The target is an mRNA interferase from Clostridiaceae.

Target sequence: MKIYRNSIIMVDFGELQGSVQKGIRPGVVIQNDIGNKYSTTTIVVPITGRIKKTLPTHHELSSKNYCCLKCDSTILAEQVITISKEQILDIIGHLRDEDEFKLNEILAISMNIKTTEI

Starting nanobody, numbered sequentially along the chain: EVQLVESGGGLVQAGGSLRLSCAASGFTVSKAYMDWYRQAPGKQRVVVASIFTKGSILYSNSVKGRFTISRDNAKNTVYLQMNSLKPEDTAVYYCAAFKYDKPVRRSYAYWGQGTQVTVSS

Structure prediction before any mutation:
């Protein structure tokens, strides 16, 4: 399965949180494409359903723009996780350019990186 | 041309069973993210079961333990076995397919016309 930076994927995070249905959720690939090509792992941030209280590390995605998402959703850039490629169930979409730009901003905030240099 | 055709709906007494079928053409069901949705009168359309391309399955809490999604790759068909039916399950049931086209980086959604399920008390 070939994945790229900004791919939207469906991931089985397993039972680390103890709930089977909470273990499968969408995410965004944030690893560079050299890593995506040669590594057995990738780096993702999760996508969750609409939340009431947002943080500077969050970015909302409209289901009107992403038919692969069942509802309006939020990228959680503070929840960076390395996964095995074997945990990837499907490639379900790809971020639009404007959302890619925002993803880079919230990742920089999350990691305390100066945004003007990215 | 992608088509999804649902069948198997009808009237059933509470506690009964139905099996819905979704016959697909124009794509292979094992290469698509397949859902069953339902829409009750006056309500929003909601997902009840999903089957992913690798075969993992997800159910809504309202149907878990009563409904079973499956696919038959030889018949290019997805099923929803509905057991222990309740009046609250009364809805139009829709089959949906979501495909990701990697070369053009686009996702596509395809819907069937729906099949009515009515559960009488």
């Amino acid at each position: 399965m070939k994945i790229y930076r900004n791919s939207i994927i469906m991931v089985d995070f397993g039972e680390l949180q103890g709930s089977v249905q909470k273990g499968i959720r969408p995410g965004v690939v944030i690893q560079n494409d050299i890593g995506n090509k040669y590594s057995t792992t990738t780096i993702v941030v999760p996508i969750t359903g609409r939340i009431k209280k947002t943080l500077p590390t969050h970015h909302e995605l409209s289901s009107k723009n992403y038919c692969c998402l069942k509802c309006d959703s939020t990228i959680l850039a503070e929840q960076v996780i390395t996964i095995s490629k074997e945990q990837i169930l499907d490639i379900i979409g790809h971020l639009r350019d404007e959302d890619e730009f925002k993803l880079n901003e919230i990742l920089a905030i999350s990691m305390n990186i100066k945004t003007t240099e990215i | 041309e992608v088509q999804l055709v649902e069948s198997g709906g009808g009237l059933v007494q509470a506690g009964g069973s139905l099996r819905l079928s979704c016959a697909a053409s124009g794509f292979t069901v094992s290469k698509a993210y397949m859902d069953w949705y339902r829409q009750a009168p006056g309500k929003q359309r909601v997902v009840v079961a999903s089957i992913f391309t690798k075969g993992s399955i997800l159910y809504s809490n309202s149907v878990k333990g009563r409904f079973t999604i499956s696919r038959d790759n030889a018949k290019n068909t997805v099923y929803l076995q509905m057991n222990s039916l309740k009046p609250e399950d009364t809805a139009v049931y829709y089959c949906a397919a979501f495909k990701y086209d990697k070369p053009v980086r686009r996702s596509y959604a395809y819907w069937g016309q729906g099949t009515q399920v009515t559960v009488s008390s």

Nothing here is measured experimentally; all structures and binding effects are computational predictions.

In round 1, predicted affinity after F52->W stands far below that of the starting nanobody, our first template (the best design so far, on which each mutation is made). In the binder's CDR2 loop, F52 rests against target M10, I24, L89 and D90. The tryptophan variant cannot be placed reliably, so we can only infer that the larger ring fits this spot poorly.

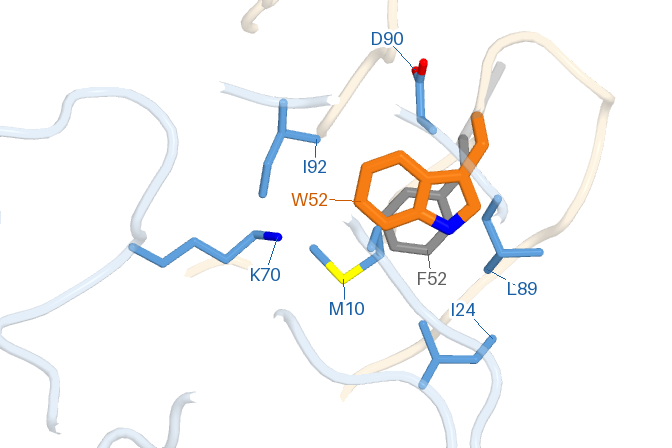
F52->W near target M10, I24, L89 and D90, with the old side chain gray, the new one orange and target residues blue. Throughout, dashed lines are the polar contacts of just the one model drawn; only those that persist from model to model count as bonds in the text.

Round 2 models Y33->L, which appears to impair binding. Y33, in CDR1, hydrogen-bonds to target K70, and leucine has no hydroxyl to offer in its place. That is a plausible cause, though the variant's position on the target is uncertain.

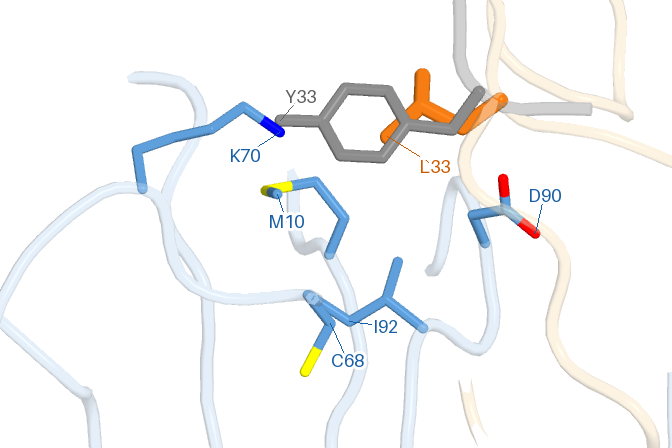
Y33->L near target M10, K70, D90 and I92.

The F52->N variant of round 3 shows greatly reduced predicted binding. No dependable arrangement emerges, but a small, polar asparagine would hardly cover target M10, I24 and L89 as phenylalanine does. Read this alongside round 1: the site seems to need both hydrophobicity and a particular size.

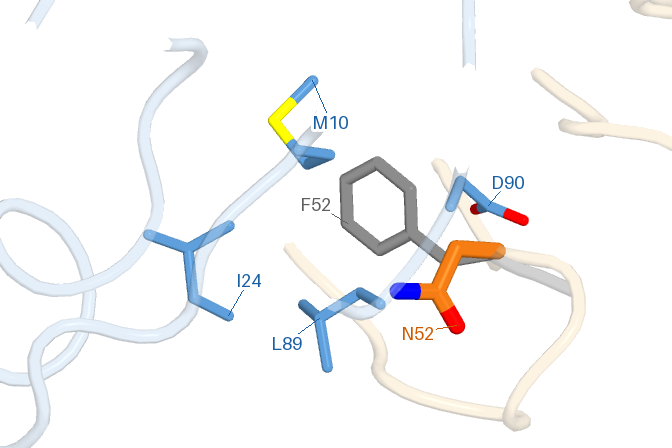
F52->N laid onto the template's pose, with target M10, I24, L89 and D90.

In round 4, the computed outcome of T53->H is a large loss of binding. T53, in CDR2, hydrogen-bonds to the backbone of target L89 and engages target D90 through both its side chain and its backbone. A bulky imidazole probably cannot reproduce that close geometry, although the variant's structure is too uncertain to confirm it.

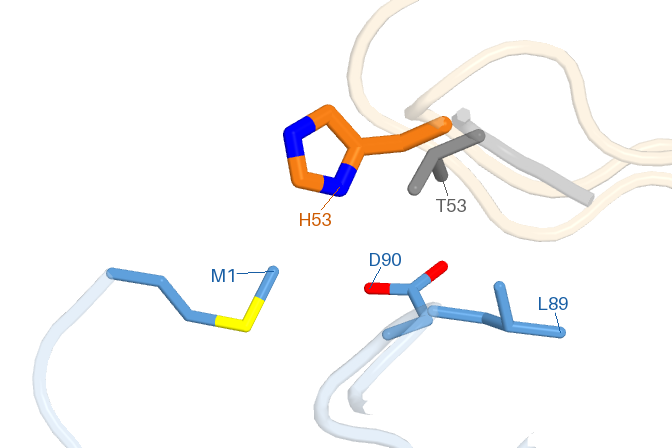
T53->H near target M1, L89 and D90.

Carrying K102->E in round 5, the binder is predicted to bind far better than the template. The lysine, in CDR3, only grazes target I91, whereas the glutamate settles against target Y4, and binder framework residue V47 gains contact with target K70. The benefit could come from the new contacts or from removing a poorly suited positive charge. This variant becomes the template.

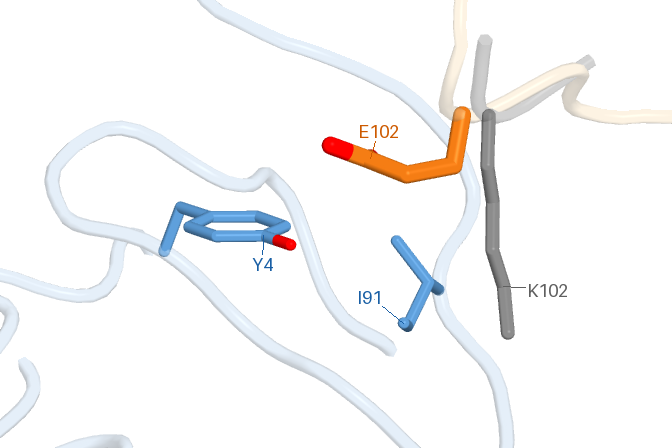
K102->E near target Y4 and I91.

In round 6, predicted affinity after A109->F falls below the template's. The CDR3 alanine sits against target C67, while phenylalanine finds no lasting partner. Binder K54 and F98 gain contacts, but binder L58 loses target I24, Y100 loses target H94, and S107 loses its hydrogen bond to the target I92 backbone. The extra bulk seems to shift the surrounding interface.

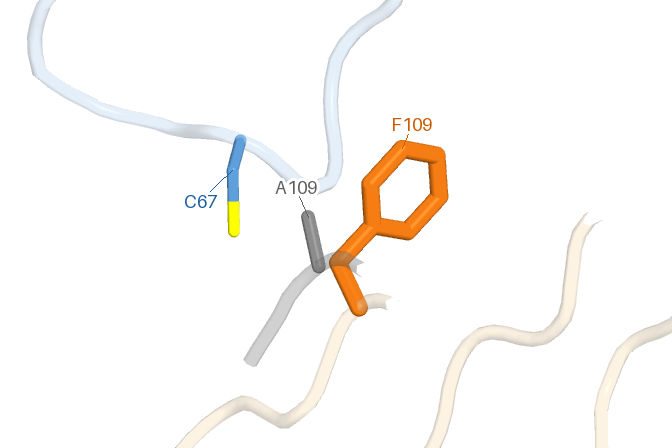
A109->F beside target C67.

Round 7 models L58->M, which appears to leave binding essentially unaffected. Either side chain at this CDR2 position lies against target I24, as you might expect of two similarly sized hydrophobic residues. The template keeps leucine.

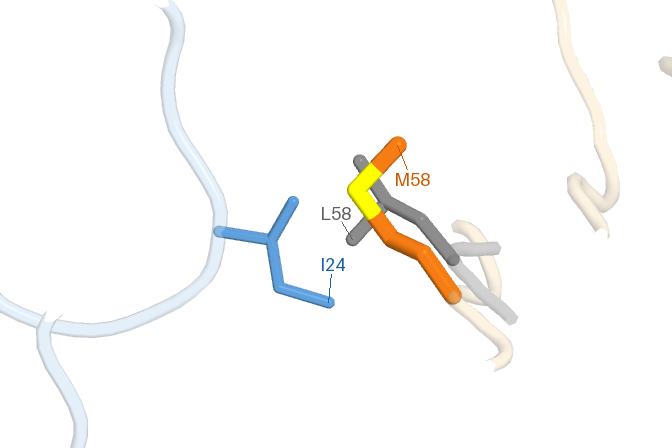
L58->M beside target I24.

The F98->L variant of round 8 shows improved predicted binding. Phenylalanine at this CDR3 position contacts target C67 alone, while leucine reaches C67, C68 and I92. Notice that the smaller residue touches more of the target, perhaps because its branched shape follows this nonpolar patch better than a flat ring. The mutation joins the template.

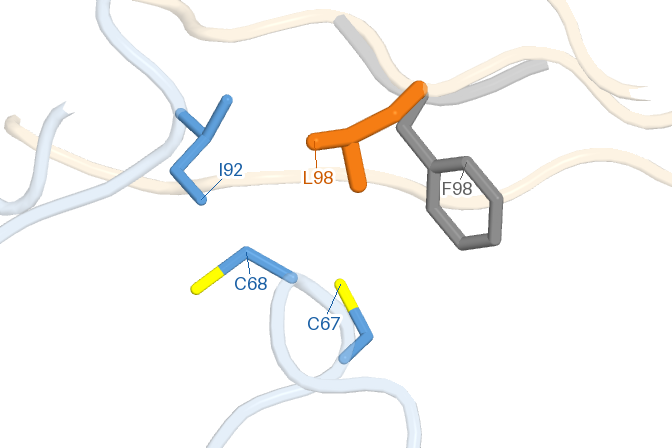
F98->L near target C67, C68 and I92.

In round 9, the computed outcome of D35->G is a loss of binding. Glycine removes the salt bridge between this CDR1 position and target K70, and the hydrogen bonds from binder Y33 and Y37 to that lysine disappear too. The aspartate probably holds K70 where both tyrosines can reach it.

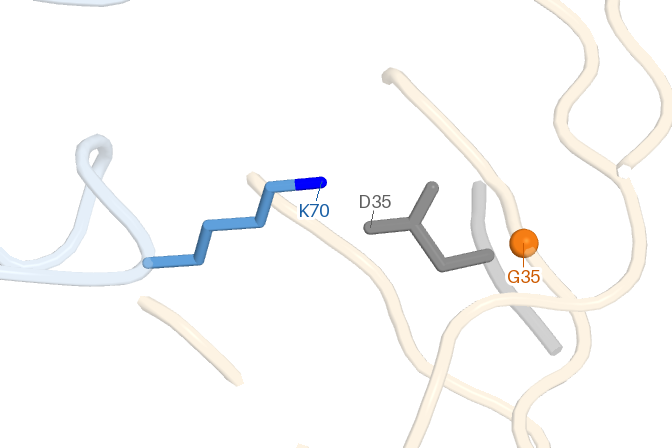
D35->G beside target K70.

Carrying S107->R in round 10, the binder is expected to bind far more weakly than the template. Arginine still touches target I92 but gives up the serine's hydrogen bond to its backbone. Although binder R105 gains target Y4, binder Y33 loses target M10, L98 loses target C67, and T53 loses a hydrogen bond to target D90. A long, charged side chain seems hard to accommodate so near the target's main chain.

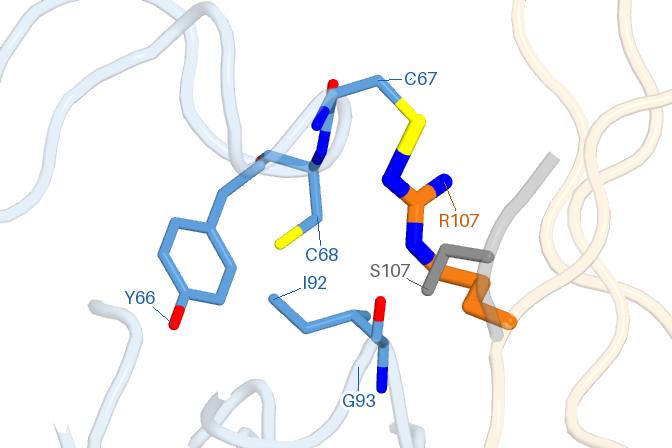
S107->R near target C67, C68, I92 and G93.

In round 11, predicted affinity after Y100->M stands far below the template's. This CDR3 tyrosine lies along target strand residues I91, I92, G93 and H94. Methionine retains only I91 and G93, and binder E102 parts from target Y4. Glycine leaves a strand's backbone exposed, so a flat ring may cover this stretch better than a flexible chain.

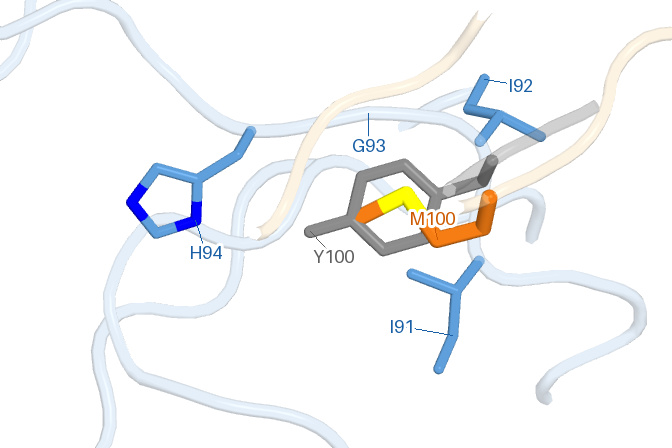
Y100->M along target I91, I92, G93 and H94.

Round 12 models A32->G/S56->T/L58->W, and the combination appears to enhance binding. Position 32, in CDR1, has no persistent target contact before or after. In CDR2, position 56 stays against target L89 and position 58 against target I24, while packing on target D90 passes from binder T53 to Y33. The larger side chains may bury more nonpolar surface, but no single mutation can take the credit. All three enter the template.

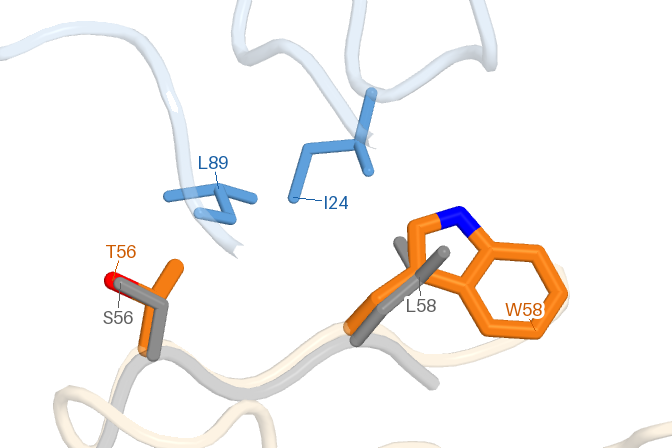
S56->T/L58->W near target L89 and I24.

The Y100->K variant of round 13 shows sharply reduced predicted binding. Lysine trades the ring's broad coverage of the strand for a salt bridge with target D90 and a hydrogen bond to the target I91 backbone. Binder K54 and V104 also gain contacts, while E102 loses target Y4. New polar bonds look attractive, but they carry a cost in shedding water and apparently do not make up for the ring.

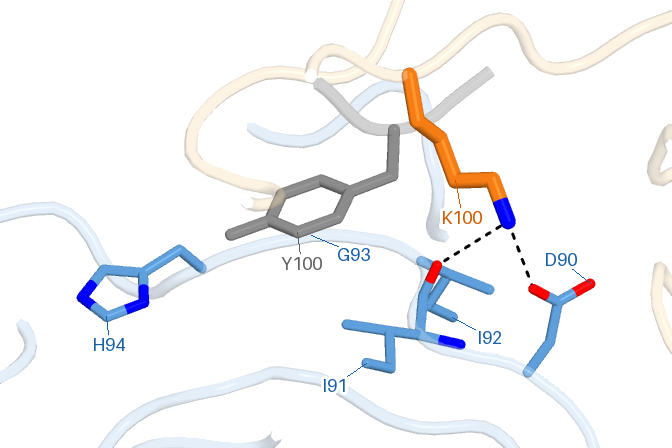
Y100->K along target D90, I91, I92, G93 and H94.

In round 14, the computed outcome of E102->P is no real change in binding, and the template keeps glutamate. Proline gives up the contact with target Y4 at no evident cost. This suggests that the gain in round 5 owes more to removing lysine than to touching Y4.

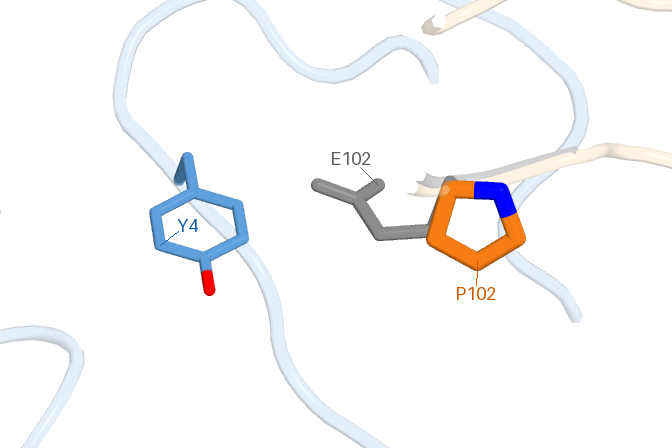
E102->P beside target Y4.

Carrying T56->A/L98->P/S107->T in round 15, the binder is severely impaired in predicted binding. A56 still meets target L89, and T107 keeps the hydrogen bond to the target I92 backbone while adding contact with target C67 and C68. P98, however, loses leucine's whole patch, and binder Y33 no longer bonds to target K70. Proline, which also constrains the backbone, is the natural suspect, but it is not tested alone.

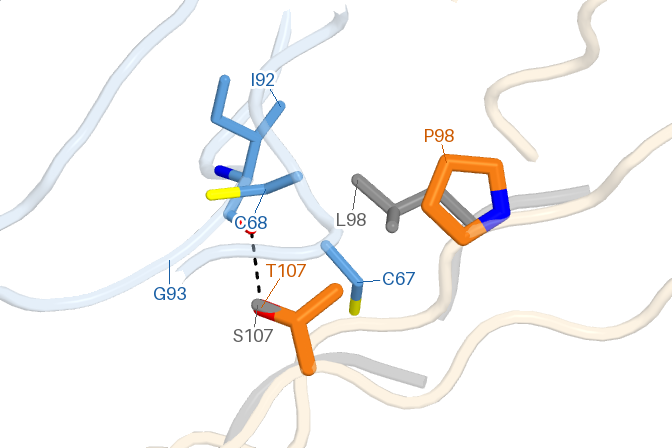
L98->P/S107->T near target C67, C68, I92 and G93.

In round 16, predicted affinity after Y100->F stands about level with the template's. Phenylalanine covers the same target residues, I91 through H94, which implies that the ring does the work and the hydroxyl adds little. The template retains tyrosine.

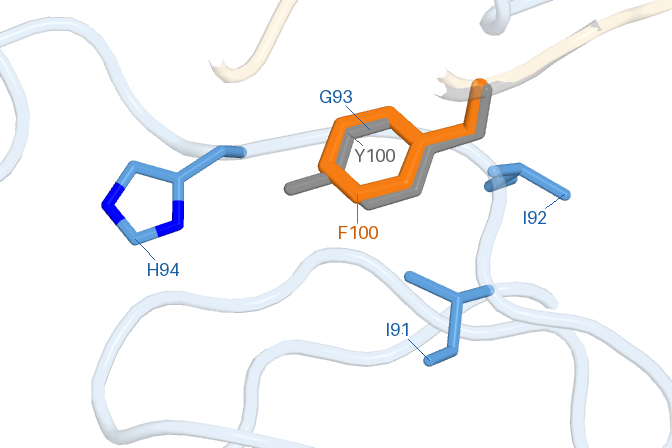
Y100->F along target I91, I92, G93 and H94.

Round 17 models E102->M/S107->G/Y108->R, and together they appear to impair binding. M102 only brushes target K2 and Y4, and position 108 remains at the fringe of target C67. G107 loses the hydrogen bond to the target I92 backbone, and binder L98 slips off target C67. The missing serine hydroxyl is a reasonable explanation, though the three effects cannot be separated.

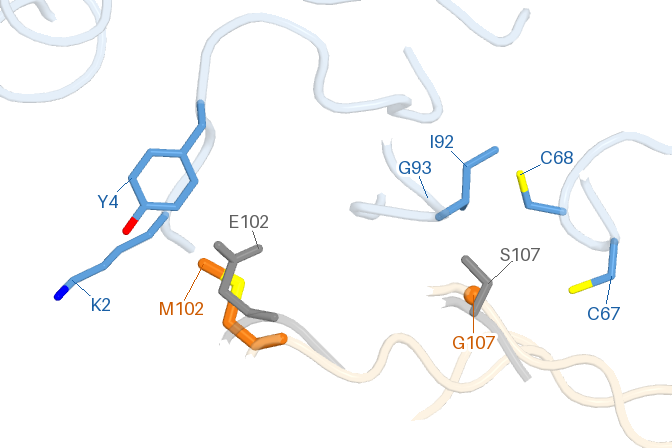
E102->M/S107->G near target K2, Y4, C67, I92 and G93.

In round 18, the Y100->M variant, now built on the template from round 12, shows reduced predicted binding. Methionine reaches target I91, I92 and G93 but misses H94, and binder R105 replaces E102 against target Y4. The penalty is milder than in round 11, yet it again points to a preference for an aromatic ring.

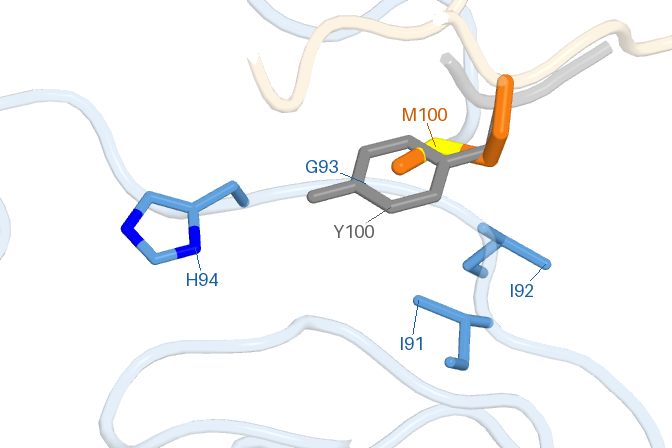
Y100->M along target I91, I92, G93 and H94.

In round 19, the computed outcome of Y108->K is no real change in binding. Both side chains at this CDR3 position merely skim target C67, which probably explains why such different chemistry is tolerated. The template is unchanged.

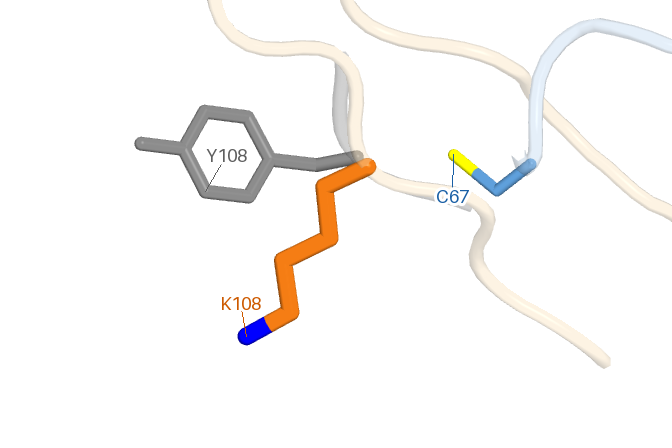
Y108->K beside target C67.

The best design overall is the template from round 12. It carries A32->G/S56->T/L58->W/F98->L/K102->E, has a confidently modeled interface, and is predicted to bind far better than the starting nanobody.

Final sequence: EVQLVESGGGLVQAGGSLRLSCAASGFTVSKGYMDWYRQAPGKQRVVVASIFTKGTIWYSNSVKGRFTISRDNAKNTVYLQMNSLKPEDTAVYYCAALKYDEPVRRSYAYWGQGTQVTVSS

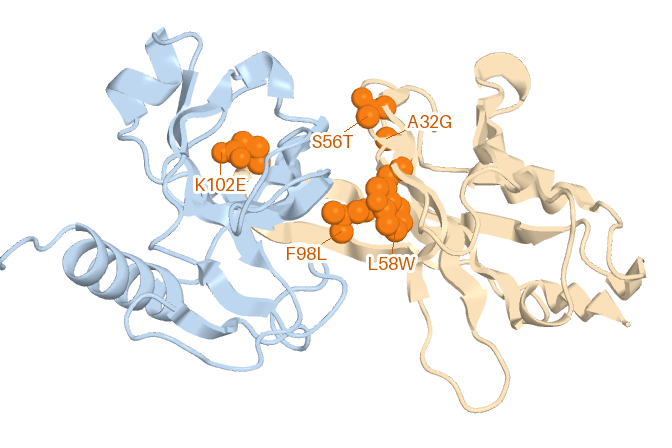
The whole final complex, with the target pale blue, the binder pale orange and side chains that differ from the start as orange spheres.

The predictions favor a binder that covers the target's L89 to H94 strand and its nonpolar neighbors with well-fitted side chains. On the binder, that means phenylalanine at 52, tyrosine or phenylalanine at 100, and leucine at 98 against target C67, C68 and I92. Small hydroxyl-bearing residues at binder positions 53 and 107 supply hydrogen bonds to the strand, while binder D35, supported by Y33 and Y37, holds target K70. Binder T56 and W58, against target L89 and I24, are favored as a set with G32.

The predictions disfavor extra bulk at binder positions 52, 53, 107 and 109, loss of the rings at 33, 52 and 100, removal of the acid at 35, lysine at 102, and possibly proline at 98. They leave more freedom at the edges, where position 102 accepts glutamate or proline and position 108 accepts tyrosine or lysine.